# Two helices on a DUF4288 domain: fitting a surface of aromatic rings, serines and stray charges

The hard part of this site is that it is neither greasy nor polar. A few exposed aromatic and aliphatic side chains offer something to bury, but serines, a threonine, an acid and an arginine sit among them. A binder has to cover the rings without stranding the polar groups or putting the wrong charge beside them.

The target is a DUF4288 domain-containing protein from Actinomycetes, and the binder is a 78-residue helical minibinder. Every structure and every binding outcome below is computed; nothing was measured in a lab.

Target sequence: MTATGWFVLVEQSDLGSGGTEYRVAKTIPAGDDADEAWAVALEVARTHDRFGYASSHIREIYRVPDGALRVLFRLHSSHEYVSADFRVSVAELVEVREPEAPPEEPEAGSQRRKFGLFRR

Starting binder sequence: SLAGLSKREFFRRANRGQERVFRAVEEGRAPETLRGMTLEQVAEVFHKLFEYFERLLEEDPEEAVRALEEFLEEVERL

This is the structural model for those sequences.
């Protein structure tokens, strides 16, 4: 598996977490060639469907000025509301940096973060 | 019934239910919990429901199937 090269990023909102914020939902390896990565991005824009909206919604695919693809799901072409949307972009992974030594906890207990509200 | 469904098939059925609810709202037969909502508001409710279904499917697939069955049973009574 390649740690560098070209990737397709799928960004979408998560309304259940209270926001209009977009998060990267997928990073899809797309090879070593930007043109091939763009072909992957187009295919992803045409087929990605988190909740199966294709069975009941129109899919609109726009290329926005920064070069990404914006995909909208509408129930009907005259319907002003967009039920869901996502963004697809091509990105080159330039560098992977491993974590620097994290702040050492007194017990060296990295598992403590698994206990939620209570410390360990 | 719905046992053994893939995620794709799960959501295909959920979307059929959503479509029936949208039709009922458009025809003035909205269920009580949706009374007075615009189609935009209803769409947002369903988006959040589908986020919940997705999470439940990952964490407890048997409960997800039961939740879908309950939803579809409610839809059948519209």
């Amino acid at each position: 598996m390649t740690a560098t090269g070209w990737f397709v990023l799928v960004e979408q909102s998560d309304l259940g977490s209270g926001g209009t914020e977009y998060r990267v939902a997928k990073t899809i390896p797309a090879g070593d060639d930007a043109d091939e990565a763009w072909a992957v991005a187009l295919e992803v824009a045409r087929t990605h469907d988190r909740f199966g909206y294709a069975s009941s919604h129109i899919r609109e695919i726009y290329r926005v000025p920064d070069g990404a693809l914006r995909v909208l799901f509408r129930l009907h072409s005259s319907h002003e509301y967009v039920s869901a949307d996502f963004r697809v972009s091509v990105a080159e992974l330039v560098e992977v940096r491993e974590p620097e030594a994290p702040p050492e906890e007194p017990e060296a207990g990295s598992q403590r973060r698994k206990f939620g509200l209570f410390r360990r | 019934s719905l046992a053994g469904l893939s995620k794709r098939e799960f959501f295909r059925r959920a979307n059929r239910g959503q479509e029936r609810v949208f039709r009922a709202v458009e025809e003035g037969r909205a269920p009580e919990t949706l009374r007075g909502m615009t189609l935009e508001q209803v769409a947002e409710v369903f988006h959040k429901l589908f986020e919940y279904f997705e999470r439940l499917l990952e964490e407890d697939p048997e409960e997800a199937v039961r939740a879908l069955e309950e939803f579809l049973e409610e839809v059948e009574r519209l």

Two binder helices do the work. In the starting model, helix 1 places F11 on target F51, N15 by F51, G52 and Y53, and F22 on L75. Helix 2 runs E40 and A43 past Y81, then H47, K48, F50, E51 and E54 across L15, F51 and their neighbours. "The parent sequence" always means the best design so far, and each mutant is compared with it.

## The F51 patch, touched by both helices

The first mutant carries F11->W and H47->Q. F11, on helix 1, packs against target F51. H47, on helix 2, packs on L15, F51 and A84 and hydrogen-bonds to the backbone of S83. Predicted binding of the binder after F11->W and H47->Q is worse than that of the parent sequence, which stays as it was. The model doesn't place this mutant with confidence, so its new contacts can't be read. Glutamine lacks histidine's aromatic ring, which may matter on this patch, but the pair doesn't show which replacement is responsible.

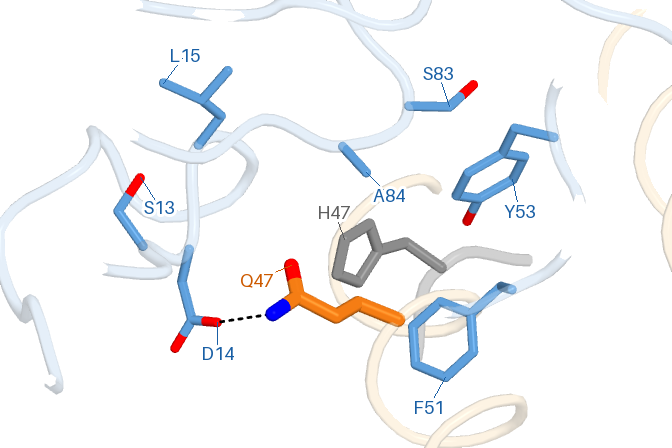
Close-up of H47->Q with target residues S13, D14, L15, F51, Y53, S83 and A84; the old side chain is gray, the new one orange and the target's residues blue. Only one of the repeated predictions is pictured each time, with dashes for its possible hydrogen bonds; the text goes by what most predictions agree on, which may be fewer bonds.

## Helix 1 over L75, S77 and Y81

Next is F22->V, alone. F22 sits further along helix 1 and packs on target L75. According to the prediction, the F22->V mutant binds the target far better than the parent sequence, so V22 is carried forward. V22 touches both L75 and Y81. Nearby, binder Q18 now packs on and hydrogen-bonds to Y81, and E19 hydrogen-bonds to S77, while E51 on helix 2 loses its hydrogen bonds to the backbone of L15 and G16. A likely reason is size: valine is still hydrophobic but much smaller than phenylalanine, which may let helix 1 settle better here.

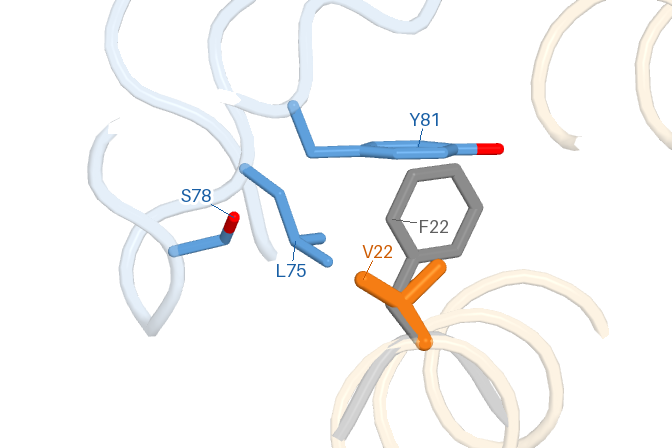
Close-up of F22->V with target residues L75, S78 and Y81, the old binder laid onto the new pose.

The following mutant has N15->R and E19->R. N15 hydrogen-bonds to the backbone of F51 and G52 and packs on Y53; E19 packs on L75 and S77 and hydrogen-bonds to S77. According to the prediction, the two arginines make the binder far worse at holding the target, and the parent sequence is kept. No trustworthy placement comes out, so there are no new contacts to interpret. Arginine is larger than either residue it replaces and brings positive charge, which plausibly suits this snug polar stretch poorly. The two positions can't be separated.

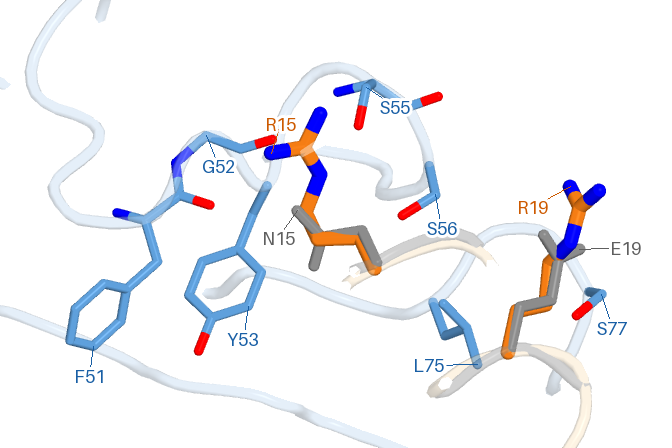
Close-up of N15->R and E19->R with target residues F51, G52, Y53, S55, S56, L75 and S77, the mutant laid onto the earlier design's pose.

Q18->R comes by itself. In the parent sequence, Q18 hydrogen-bonds to target Y81 and S83 and packs on Y81. In this model, Q18->R appears to leave the binder far worse at binding the target, so Q18 stays. Again the model can't settle on a pose. Arginine can still hydrogen-bond, so lost polarity is not the obvious explanation; its greater length and its charge are likelier suspects.

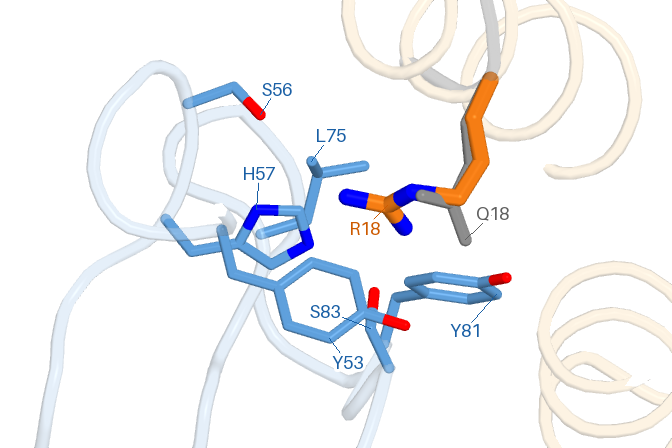
Close-up of Q18->R with target residues Y53, S56, H57, L75, Y81 and S83, the mutant laid onto the earlier design's pose.

The same stretch is then changed with Q18->M and E19->A. Q18 has the contacts just described, and E19 touches L75 and S77, with its hydrogen bond to S77. The binder bearing both replacements is predicted to stick to the target far less well than the parent sequence, which remains in place. Its pose is too uncertain to read. Methionine and alanine can't make the side-chain hydrogen bonds that Q18 and E19 made, a plausible cost next to a tyrosine and serines, though the blame can't be divided.

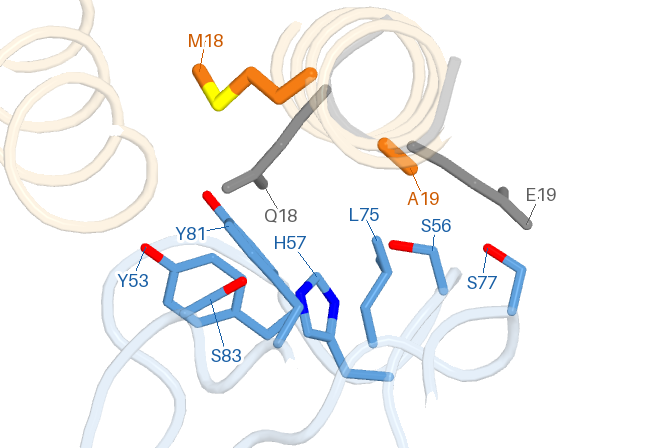
Close-up of Q18->M and E19->A with target residues Y53, S56, H57, L75, S77, Y81 and S83, the mutant laid onto the earlier design's pose.

Now back to position 22, with V22->A alone. V22 packs on L75 and Y81. For V22->A and predicted binding to the target, the direction is downward, and V22 is kept. A22 still reaches Y81 but no longer L75. Taken with the earlier phenylalanine, this suggests a size window: alanine probably buries too little, while phenylalanine is bulkier than the spot favors.

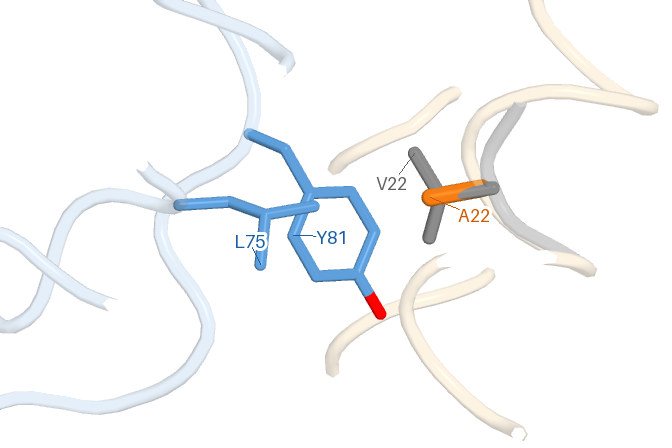
Close-up of V22->A with target residues L75 and Y81, the old binder laid onto the new pose.

## The S78 end of helix 1, and Y81 again

E26->D is another single replacement. E26 lies one turn beyond V22 and hydrogen-bonds to target S78. Predicted binding of the binder after E26->D is better than that of the parent sequence, so D26 is carried forward. D26 makes the same hydrogen bond to S78. Aspartate keeps the negative charge on a shorter side chain, but the listed contacts don't explain the gain.

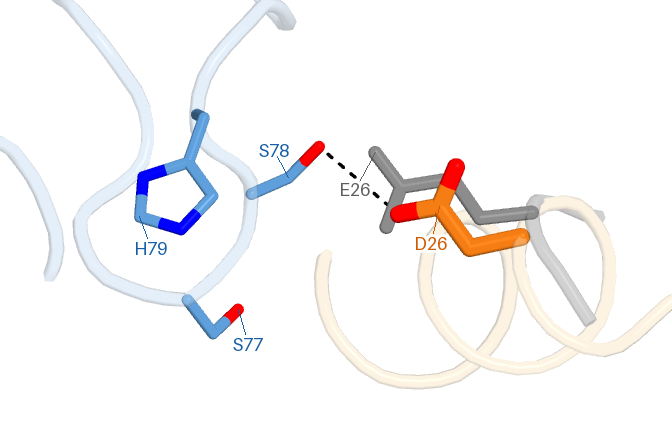
Close-up of E26->D with target residues S77, S78 and H79.

With D26 in place, Q18->R is tested again. Q18 still packs on Y81 and hydrogen-bonds to it. According to the prediction, the Q18->R mutant binds the target far worse than the parent sequence, and Q18 stays. No dependable pose emerges this time either. The repeat, on a slightly different background, strengthens the inference that a long, positively charged side chain doesn't suit this spot.

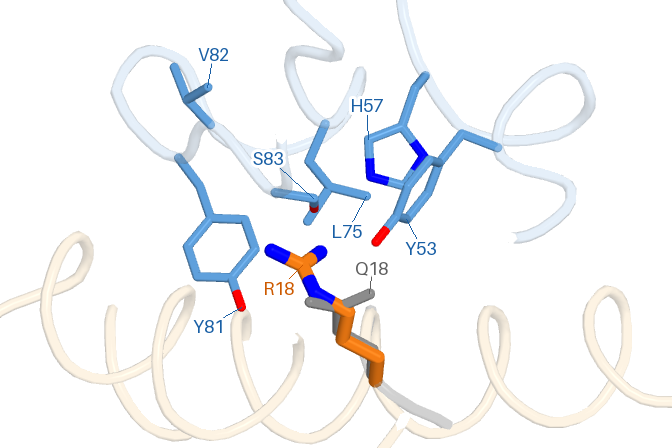
Close-up of Q18->R with target residues Y53, H57, L75, Y81, V82 and S83, the mutant laid onto the earlier design's pose.

## Between F51 and the D14 edge

The next mutant combines F11->W with E51->I. F11 packs on F51. E51, on helix 2, has mixed company: a salt bridge with target R50, hydrogen bonds to the backbone of L15 and G16, and packing on L15 and F51, but also the like charge of D14 close by. According to the prediction, the pair makes the binder better at holding the target, and both W11 and I51 are carried forward. W11 still packs on F51, and I51 packs on D14 and F51, while H47 loses its contact with L15. Removing a negative charge from beside D14 may outweigh the lost polar contacts, but the tryptophan could also contribute.

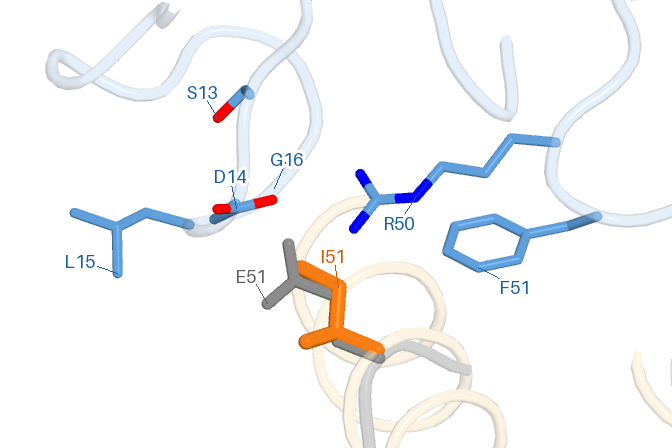
Close-up of E51->I with target residues S13, D14, L15, G16, R50 and F51.

Then come W11->F and Q18->A together. W11 packs on F51; Q18 packs on Y81 and hydrogen-bonds to it. In this model, the two replacements appear to leave the binder far worse at binding the target, so W11 and Q18 both stay. F11 still packs on F51, but A18 has no lasting contact with the target, and the whole pose shifts. Alanine is too short and nonpolar to replace what Q18 did at Y81, which probably accounts for part of the loss; the share due to W11->F is unknown.

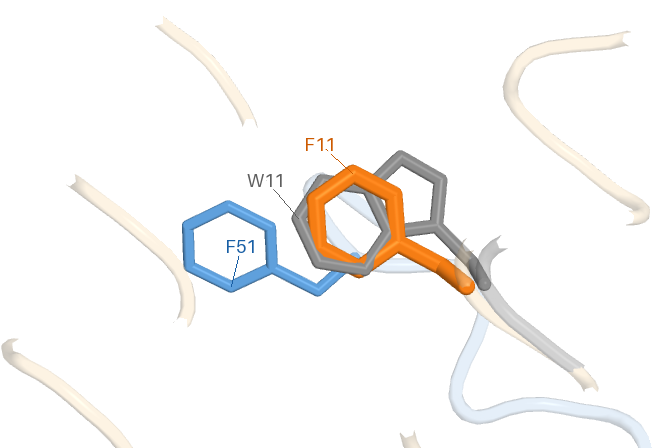
Close-up of W11->F with target residue F51, the old binder laid onto the new pose.

Helix 2 is changed next, with H47->L and E54->Q. In this parent sequence, H47 hydrogen-bonds to the backbone of S13 and packs on G16, while E54 packs on F51 and forms a salt bridge with R50. The binder bearing both replacements is predicted to stick to the target better than the parent sequence, so L47 and Q54 are carried forward. L47 makes only light contact with S13, F51, S83 and A84. Q54 keeps its packing on F51 and trades the salt bridge for a hydrogen bond to R50. Elsewhere, E44 gains a hydrogen bond to T20, and K48 packs on G19 and T20. Those added contacts may be where the benefit lies, since neither replaced residue clearly gains much itself.

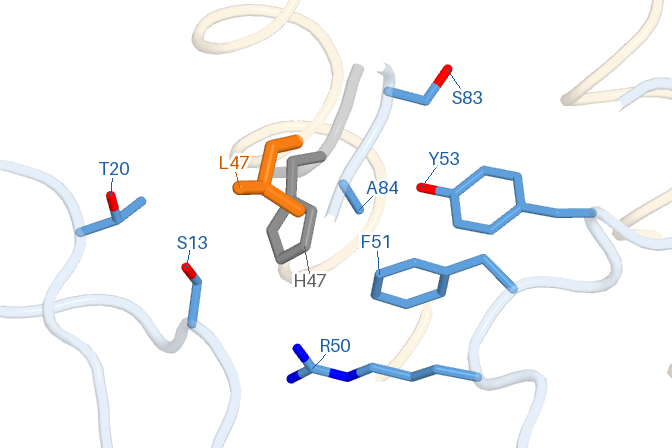
Close-up of H47->L with target residues S13, T20, R50, F51, Y53, S83 and A84.

## The length of helix 2, from Y81 to T20 and D14

A43->V and F50->V are made together. A43 packs on Y81, and F50 packs on F51 and Y53. For this pair and predicted binding to the target, the direction is steeply downward, and the parent sequence stands. The model finds no placement it can commit to. Valine at 50 gives up an aromatic ring beside two others, and valine at 43 adds bulk against Y81; either could hurt.

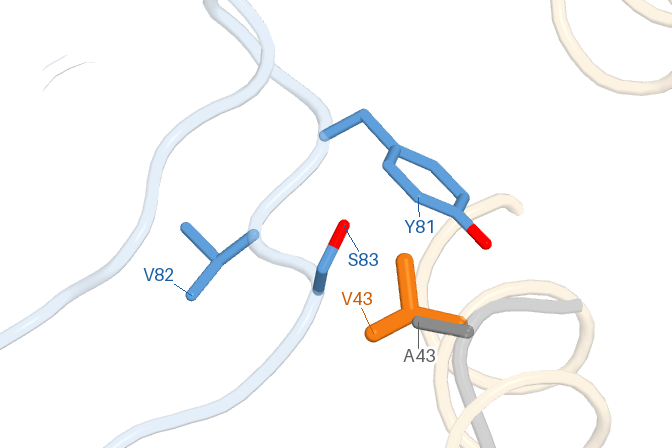
Close-up of A43->V with target residues Y81, V82 and S83, the mutant laid onto the earlier design's pose.

The next pair is L47->F and K48->L. L47 makes its light contacts, and K48 packs on L15, G19 and T20. Predicted binding of the binder after these replacements is worse than that of the parent sequence, which is retained. F47 packs more firmly, on S13, F51 and A84, but L48 holds on to nothing steadily, and E44 loses its hydrogen bond to T20. The extra contact at 47 apparently doesn't make up for what goes missing around T20.

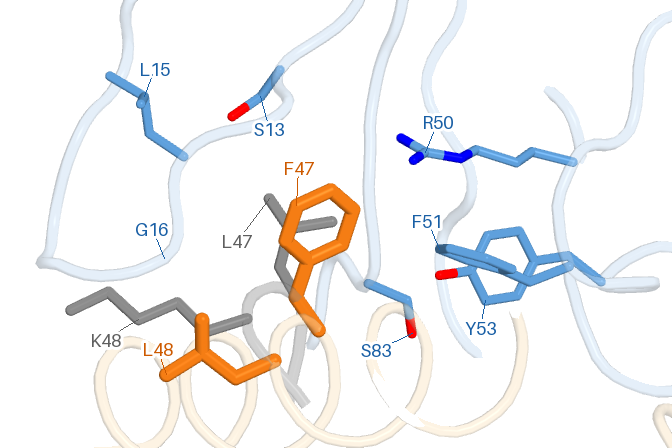
Close-up of L47->F and K48->L with target residues S13, L15, G16, R50, F51, Y53 and S83.

L39->Y and E44->Q follow. L39 packs on Y81; E44 packs on T20 and hydrogen-bonds to it. According to the prediction, this mutant binds the target far worse than the parent sequence, so L39 and E44 stay. Its pose is unresolved. Tyrosine is bulkier and more polar than leucine, and glutamine drops glutamate's charge; the pair doesn't tell which matters.

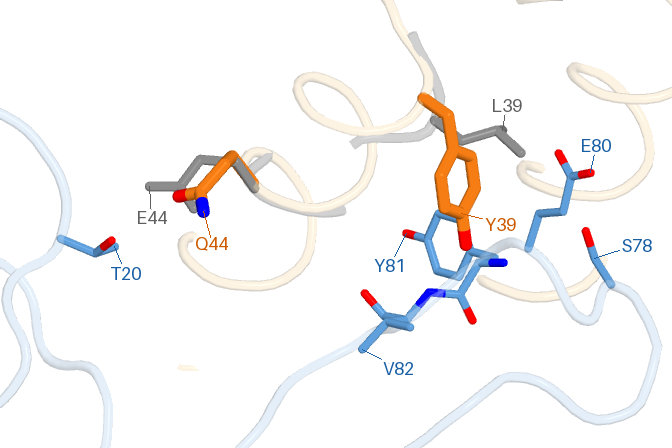
Close-up of L39->Y and E44->Q with target residues T20, S78, E80, Y81 and V82, the mutant laid onto the earlier design's pose.

E44->P and Y52->P put two prolines into helix 2. E44 has its contacts with T20, whereas Y52 has no steady contact with the target. According to the prediction, the prolines make the binder far worse at holding the target, and neither is kept. No reliable pose is found. Proline disrupts helices, so the likely damage is to the scaffold that presents the neighbouring contacts.

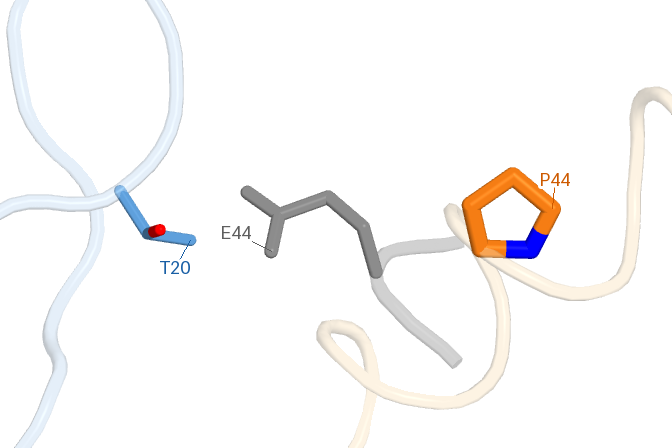
Close-up of E44->P with target residue T20, the mutant laid onto the earlier design's pose.

Last, L47->H and I51->R. L47 touches its surroundings lightly, and I51 packs on D14, L15 and F51. In this model, the pair appears to leave the binder far worse at binding the target, and the parent sequence remains. The mutant has no confidently modelled contacts. Arginine at 51 might attract D14, but it would also bring positive charge near R50, a plausible problem; the histidine's share is unclear.

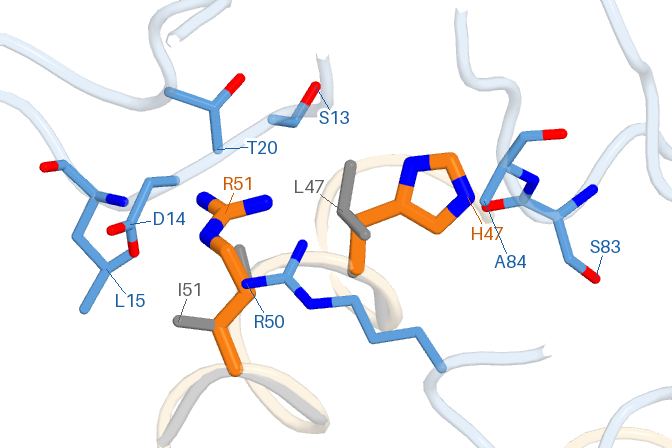
Close-up of I51->R and L47->H with target residues S13, D14, L15, T20, R50, S83 and A84, the mutant laid onto the earlier design's pose.

## The whole interface

The best design overall is the parent sequence that stands at the end, carrying F11->W, F22->V, E26->D, H47->L, E51->I and E54->Q. It is predicted to bind far better than the starting binder, with a confidently modelled interface.

Final binder sequence: SLAGLSKREFWRRANRGQERVVRAVDEGRAPETLRGMTLEQVAEVFLKLFIYFQRLLEEDPEEAVRALEEFLEEVERL

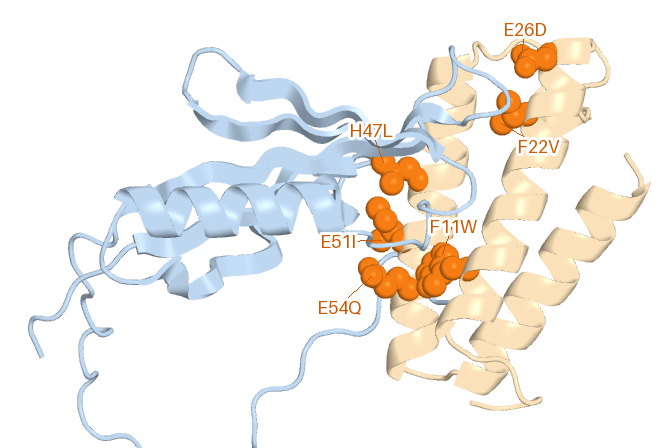
The whole final complex, with the target in pale blue, the binder in pale orange and the side chains that differ from the start as orange spheres.

## What this target wants from a binder

On helix 1, the predictions favor a mid-sized hydrophobic residue at 22, against L75 and Y81. Valine beats both phenylalanine and alanine there, each in a single replacement. They also favor glutamine at 18: arginine fails alone, twice, and methionine and alanine fail in pairs. Aspartate is preferred to glutamate at 26, by S78. Keep N15 and E19 too, though they were only changed in company. An aromatic residue at 11 covers F51; tryptophan is in the best design, but its advantage over phenylalanine is never isolated.

On helix 2, keep L39 and A43 against Y81, F50 against F51 and Y53, and E44 and K48 around T20, remembering that all of these were tested only in pairs. At 51, between D14 and R50, a neutral aliphatic residue looks safer than either charge. Glutamine works at 54, where it still reaches R50. Position 47 is the least settled: leucine is in the best design, yet more contact from phenylalanine came with a weaker prediction.

What the predictions advise against is long, positively charged side chains along the middle of helix 1, loss of the polar contacts at Y81 and S77, and proline within helix 2.